# Interface changes in a minibinder against a redoxin

The target was a redoxin superfamily protein from Pseudomonadota.

Target sequence: MIARILTRFGIFLTLTAAFTVYAEDINKPLPACVLSTLNGGQTYDLQQFKGKVVYVDFWASWCGSCAKSFPYLNVLNDTYKDKGLQIIGINVDENVDDAKAFIESHPAQFSVAADASKQCATGFGVEAMPSTFLIDKKGIIRYVHLGFRAGETQDLEDKVAQLLAE

Starting binder sequence: DGELVLEATLDGVLTVRVELRDDRVTAAEVRDAAGRPLRPVSVRVMRAISDEGVEYTVFVRFADGTVKRFPDAEVVR

A model of the two together, with the target as the first chain:
């Protein structure tokens, strides 16, 4: 018991650096990202949203922390949609029916899109779920945030407000 | 942590054991209910990150295009 705690404590100290709080802007252009609605009809590219701040959230039906993020995203959407924010929840499930079932259980008040081939997720370099990418009005990826922890939501909102004010 | 071993089971269907180094799969074993080794085309791991820590999902793809998903794989190392 004691040896387990000491080992975990040392590892956790190094993992505090994994809270990758990017104090500096990243500056990457949008990759090609063609999306469809969950019903498979209309397709579009993220580049059409230039002029808005775009909050991209990659999610999957098998991701419990993604489910926990949706209420936060709904509040954020309600707060900023009329101030130039576009939230897009990009689904990466292989079977879109799993994504539809998830939405029935976790309603989204923001736009939801499908990336069933994972072409868009690959272009963004998604490494964990959920993954957040904040994109400025010029279509430049400025911030990346991995996972969802309740204590980190104020930081994300502050970054959204900053990008909106630019 | 640089090295992990994950295990997951679908009772009566499949077991999987995956070795990771720096979040990359370095070895994998997939077996049927009788313990016989199967030969997948690929084995992938994705992290889900929350207040409760990191949960690992294992994806096993077979030649017929079937993908088996193992949510909440157990960290055994």
């Amino acid at each position: 018991m004691i040896a387990r705690i000491l080992t975990r404590f040392g590892i956790f100290l190094t993992l505090t650096a994994a809270f990758t709080v990017y104090a500096e802007d990243i500056n990457k252009p949008l990759p090609a990202c063609v999306l469809s609605t969950l019903n498979g009809g209309q397709t579009y590219d993220l580049q059409q949203f230039k002029g808005k701040v775009v909050y991209v959230d990659f999610w999957a039906s098998w991701c419990g922390s993604c489910a926990k993020s949706f209420p936060y995203l709904n509040v954020l959407n309600d707060t900023y949609k009329d101030k130039g924010l576009q939230i897009i929840g990009i689904n990466v499930d292989e079977n879109v029916d799993d994504a539809k079932a998830f939405i029935e259980s976790h309603p989204a008040q923001f736009s939801v899109a499908a990336d069933a081939s994972k072409q868009c997720a690959t272009g963004f370099g998604v490494e964990a779920m959920p993954s957040t990418f904040l994109i400025d009005k010029k279509g430049i990826i400025r911030y990346v945030h991995l996972g969802f922890r309740a204590g980190e939501t104020q930081d994300l909102e502050d970054k959204v407000a900053q990008l909106l004010a630019e | 942590d640089g090295e992990l071993v994950l295990e997951a089971t679908l009772d009566g269907v499949l077991t999987v054991r995956v070795e990771l180094r720096d979040d990359r799969v370095t070895a994998a074993e997939v077996r049927d209910a009788a313990g016989r080794p199967l030969r997948p085309v690929s084995v992938r791991v994705m992290r889900a990150i929350s207040d409760e820590g990191v949960e690992y999902t294992v994806f096993v793809r077979f030649a017929d295009g079937t993908v088996k998903r193992f949510p909440d794989a157990e960290v055994v190392r």

Nothing here rests on measurement; every structure and every effect on binding is a prediction.

## Binder strand 4 and its surroundings

The predicted outcome of D51N+F59K for engagement of the target was a large loss. In the starting design, binder loop residue D51 lay against target R149 and hydrogen-bonded to the backbone of target A150, while F59, on binder strand 5, rested on target W62. The variant could not be placed reliably. Losing the carboxylate, replacing an aromatic ring with a charge, or both may have been responsible.

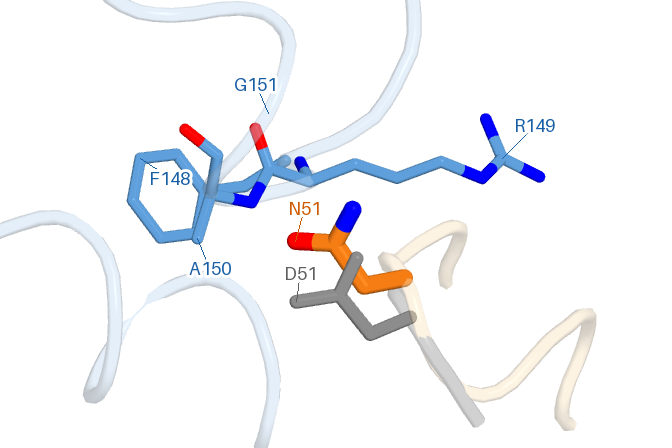
D51N, overlaid on the earlier pose, near target F148, R149 and A150, with the old side chain gray, the new one orange and target residues blue. In every panel, a dashed line is a polar contact in that particular model; some don't hold up in repeat predictions, and the text doesn't count them.

Variant D1P+R47N was modelled as a severely compromised binder. Binder D1 had no consistent contact with the target, whereas R47, on binder strand 4, lay against target A128 and paired backbone to backbone with target M129. No dependable complex emerged. Its location made R47N the likelier cause, although the changes were not separated.

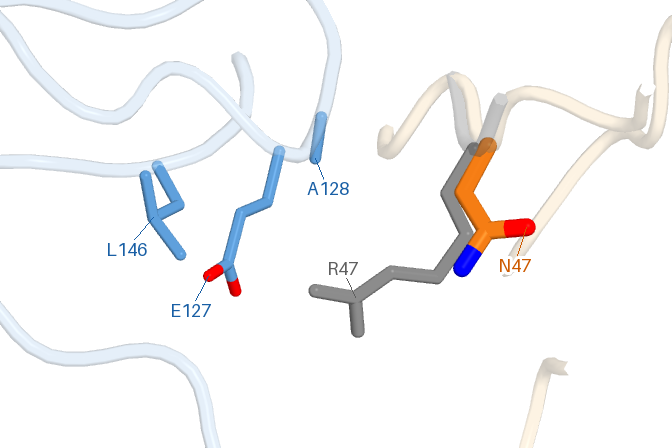
R47N beside target E127, A128 and L146.

M46R+R47Y was predicted to weaken binding greatly. Binder M46 had nestled among target W62, E127, A128 and M129, next to the backbone pairing at binder R47. The variant's binding mode was unresolved. Arginine plausibly suited this largely nonpolar site less well than methionine, though the neighbouring tyrosine may also have contributed.

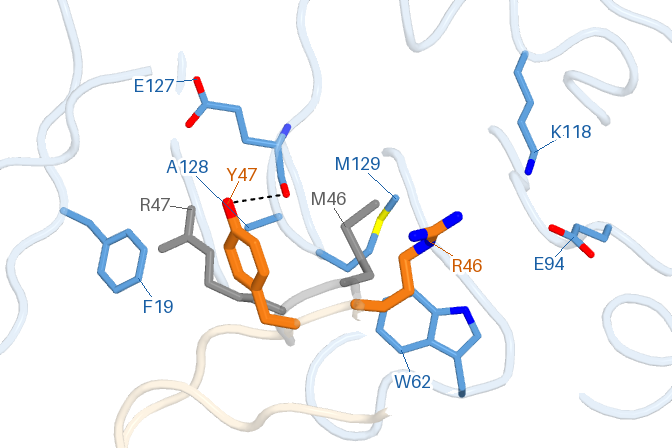
M46R+R47Y with target residues including W62, E127, A128 and M129.

For R47D+A48N, the computed outcome was a large loss of engagement. Binder A48 had only grazed target C63, S65 and M129, and the variant found no convincing position. Aspartate at binder position 47 may have been repelled by target E127, and the polar asparagine may have been costly to bury.

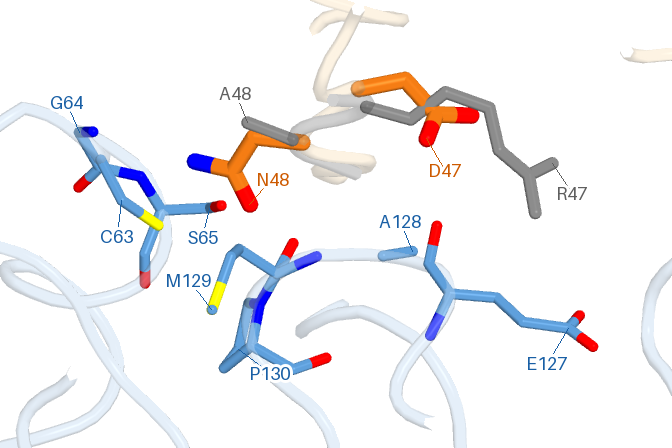
R47D+A48N, overlaid on the earlier pose, near target C63, S65, E127 and M129.

Variant I49V+F59K behaved in the prediction as a much poorer binder. Binder I49 had contacted target A128 and G147, while its backbone hydrogen-bonded to target S65, M129 and F148. No reliable structure was obtained. Valine would fill less space, but F59K had now appeared in two large losses, which cast suspicion on lysine beside target W62.

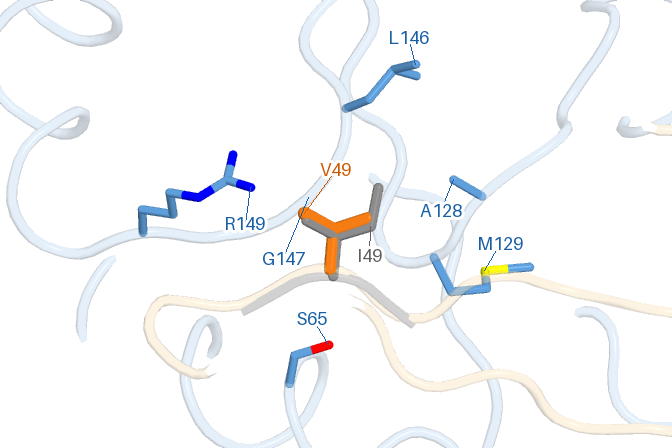
I49V among target S65, A128, M129, L146 and G147.

## Around target W62 and the binder loop after strand 4

T9D+T57N was predicted to strengthen binding greatly. Binder position 9, on strand 1, had no persistent target contact before or after, and N57, on binder strand 5, lay against target W62 as threonine had. Elsewhere, binder I49 gained contact with target L146. These differences did not readily explain so large a gain, and neither change could be credited alone. Both were carried into the working design.

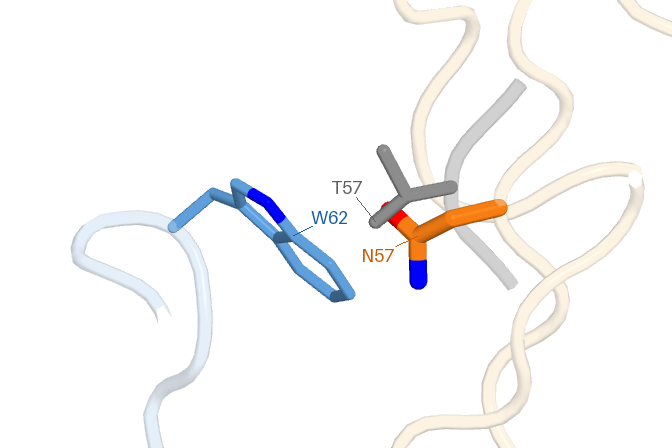
T57N beside target W62.

Relative to this new working design, the predicted outcome of D51E+R69L was a large loss. Binder E51 kept the contacts of aspartate with target R149 and A150, and L69, on binder strand 6, still met target W62. The contacts therefore left the loss unexplained. Arginine can stack its charged end on tryptophan, an interaction leucine cannot offer, which may have mattered.

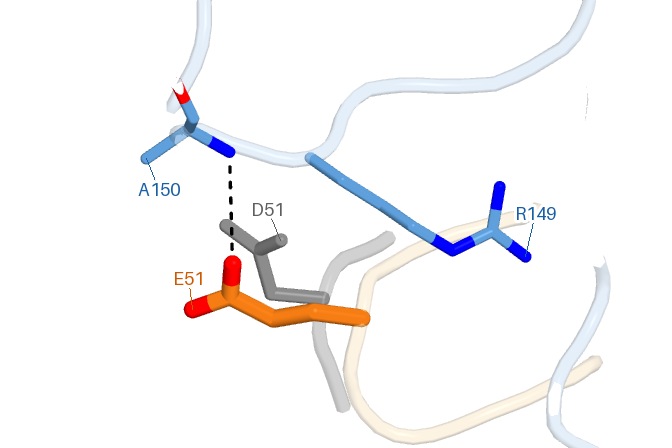
D51E near target R149 and A150, with the earlier binder overlaid on the new pose.

Variant R47N+S50Q was computed to be a heavily compromised binder. In the working design, binder R47 formed backbone hydrogen bonds with target E127 and M129; asparagine kept the bond to M129 but lost that to E127. Binder loop position 50 remained marginal, brushing target G64 and S65 instead of S65, F148 and R149. Reduced backbone pairing was a plausible cause.

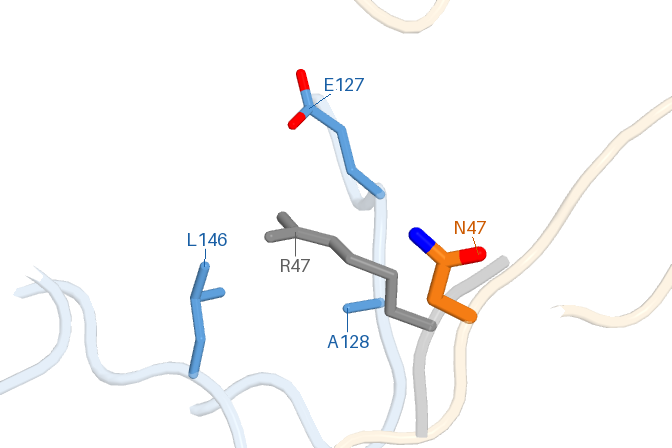
R47N with target E127, A128 and L146.

The expected effect of S50E+R69M was to weaken binding sharply. Binder S50 had only skimmed the target, while binder R69 had leaned on target W62, and the variant could not be positioned with confidence. Both positions had featured in earlier losses, so the loop may have needed a small residue, the tryptophan may have favored arginine, or both.

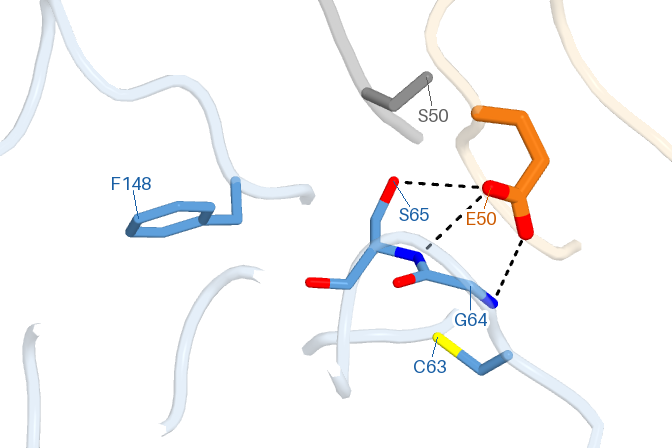
S50E near target C63, G64, S65 and F148.

## Side chains along target E127 to M129

The modelled outcome of M46F+I49T was a large loss of engagement. Binder M46 had fitted against target W62 and V126 through M129, and binder I49 against target A128, L146 and G147. No trustworthy arrangement was found. A rigid ring may have fitted poorly where flexible methionine sat, and threonine offered less nonpolar surface than isoleucine.

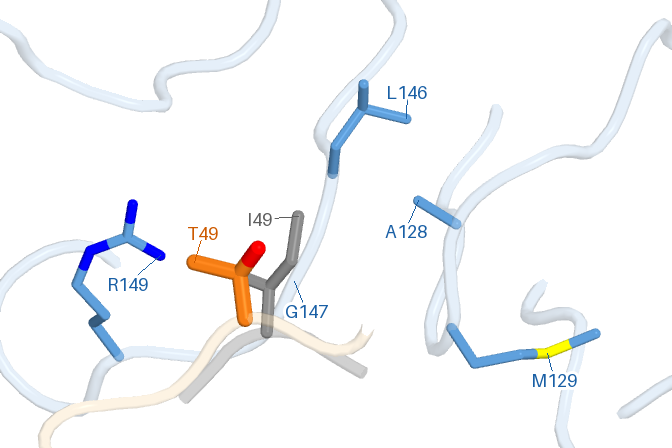
I49T among target A128, M129, L146 and G147.

Variant R47F+R69V was predicted to be a far weaker binder. It removed the binder arginines beside target A128 and W62, and its placement was uncertain. Although R47 hydrogen-bonded through its backbone, its side chain may also have counted, perhaps by holding a positive charge near target E127.

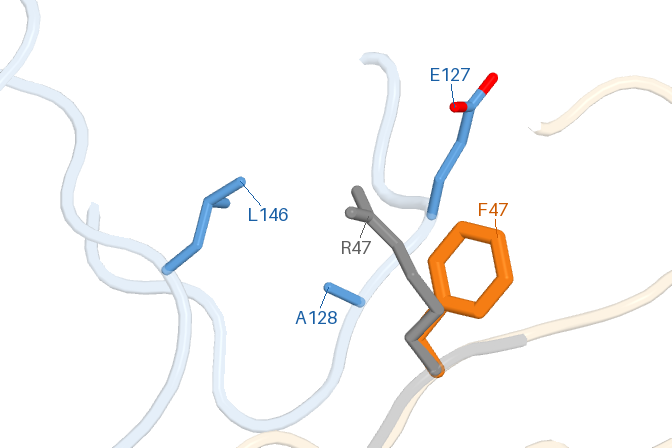
R47F beside target E127, A128 and L146.

R47E+R61F greatly weakened predicted binding. In the working design, R61 on binder strand 5 formed a salt bridge with target E94, which phenylalanine could not reproduce. The other change put an acid near target E127. Poorer charge matching was a reasonable inference, but there was no well-defined complex to check it against.

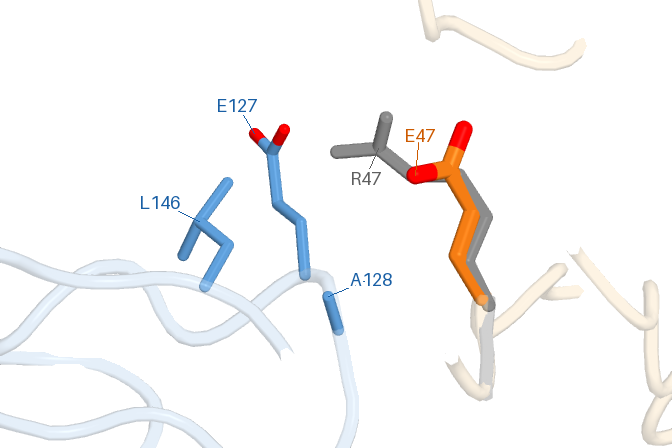
R47E, overlaid on the earlier pose, near target E127, A128 and L146.

The predicted outcome of D23H+A48I for engagement of the target was an improvement. Binder loop residue D23 had held a negative charge close to target E127; histidine removed that charge and made only glancing contact. Binder A48 had scarcely reached target W62 and M129, whereas the larger isoleucine settled against target W62 and C63, and binder N57 lost its contact with W62. Relief of repulsion, fuller nonpolar packing, or both may have helped. Both changes joined the working design.

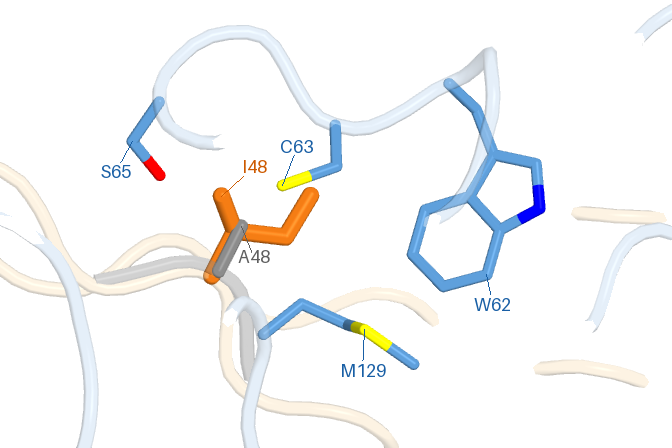
A48I among target W62, C63, S65 and M129.

## Binder positions 49 to 52 and the W62 contacts

Against the updated working design, variant D51S+E52L was modelled as a compromised binder. Serine at binder position 51 lost the hydrogen bond to target A150 and only brushed target F148 through A150. Leucine at binder position 52 gave up the salt bridge with target K68 and found no lasting contact in return. Losing these polar links probably loosened the loop's hold.

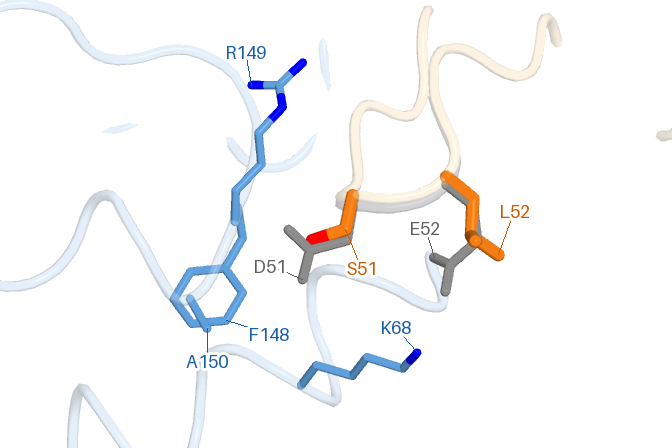
D51S+E52L near target K68, F148, R149 and A150.

I49Y+F59L was predicted to weaken binding. Binder Y49 preserved the backbone hydrogen bonds and the contacts with target A128 and L146, but not that with target G147. Binder L59 no longer engaged target W62, although binder N57 regained contact with it. The smaller leucine may have fallen short of the tryptophan, and tyrosine may have matched its site less closely than isoleucine.

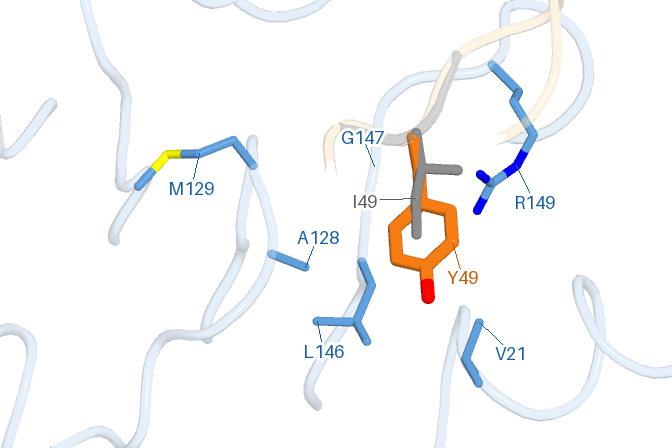
I49Y near target A128, M129, L146 and G147, with the earlier binder overlaid on the new pose.

For S50L+R69T, the computed outcome was a large loss. Binder L50 made only slight contact with target S65 and R149, and binder T69 lost hold of target W62. In addition, binder I49 lost its backbone hydrogen bond with target F148, and binder D51 its contacts with target R149 and A150. Losses on either side of position 50 suggested that leucine disturbed the loop, though R69T may have shared responsibility.

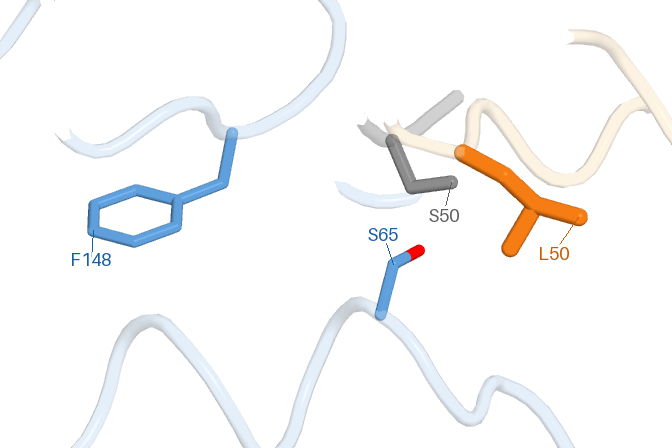
S50L beside target S65 and F148.

## The interface as a whole

The best design overall carried T9D+D23H+A48I+T57N. It was predicted to bind far better than the starting design, with a confidently modelled interface.

Final binder sequence: DGELVLEADLDGVLTVRVELRDHRVTAAEVRDAAGRPLRPVSVRVMRIISDEGVEYNVFVRFADGTVKRFPDAEVVR

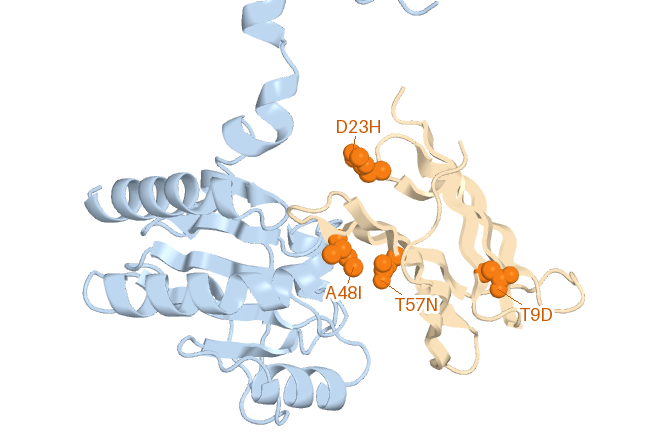
The final complex, with the target pale blue, the binder pale orange and side chains that differ from the start as orange spheres.

Because changes always came in pairs, preferences at single positions remained inferences. The predictions favored a binder whose strand 4 paired its backbone with target E127, M129 and F148 through positions 47 and 49. Along that strand they favored flexible, nonpolar methionine at 46, arginine at 47, and isoleucine at 48 and 49. Target W62 was surrounded by binder M46, I48, aromatic F59 and cationic R69. At the edges, binder D51 bonded to the backbone of target A150, binder E52 paired with target K68, and binder R61 and V67 met target E94. Binder D9 and N57 were favored together, for unclear reasons.

The predictions argued against acidic side chains near target E127, as at binder positions 23 and 47, and against residues larger than serine at binder position 50. They also favored leaving binder M46, R47, I49, D51, E52, F59, R61 and R69 in place, since every variant that replaced one of them was predicted to bind less well.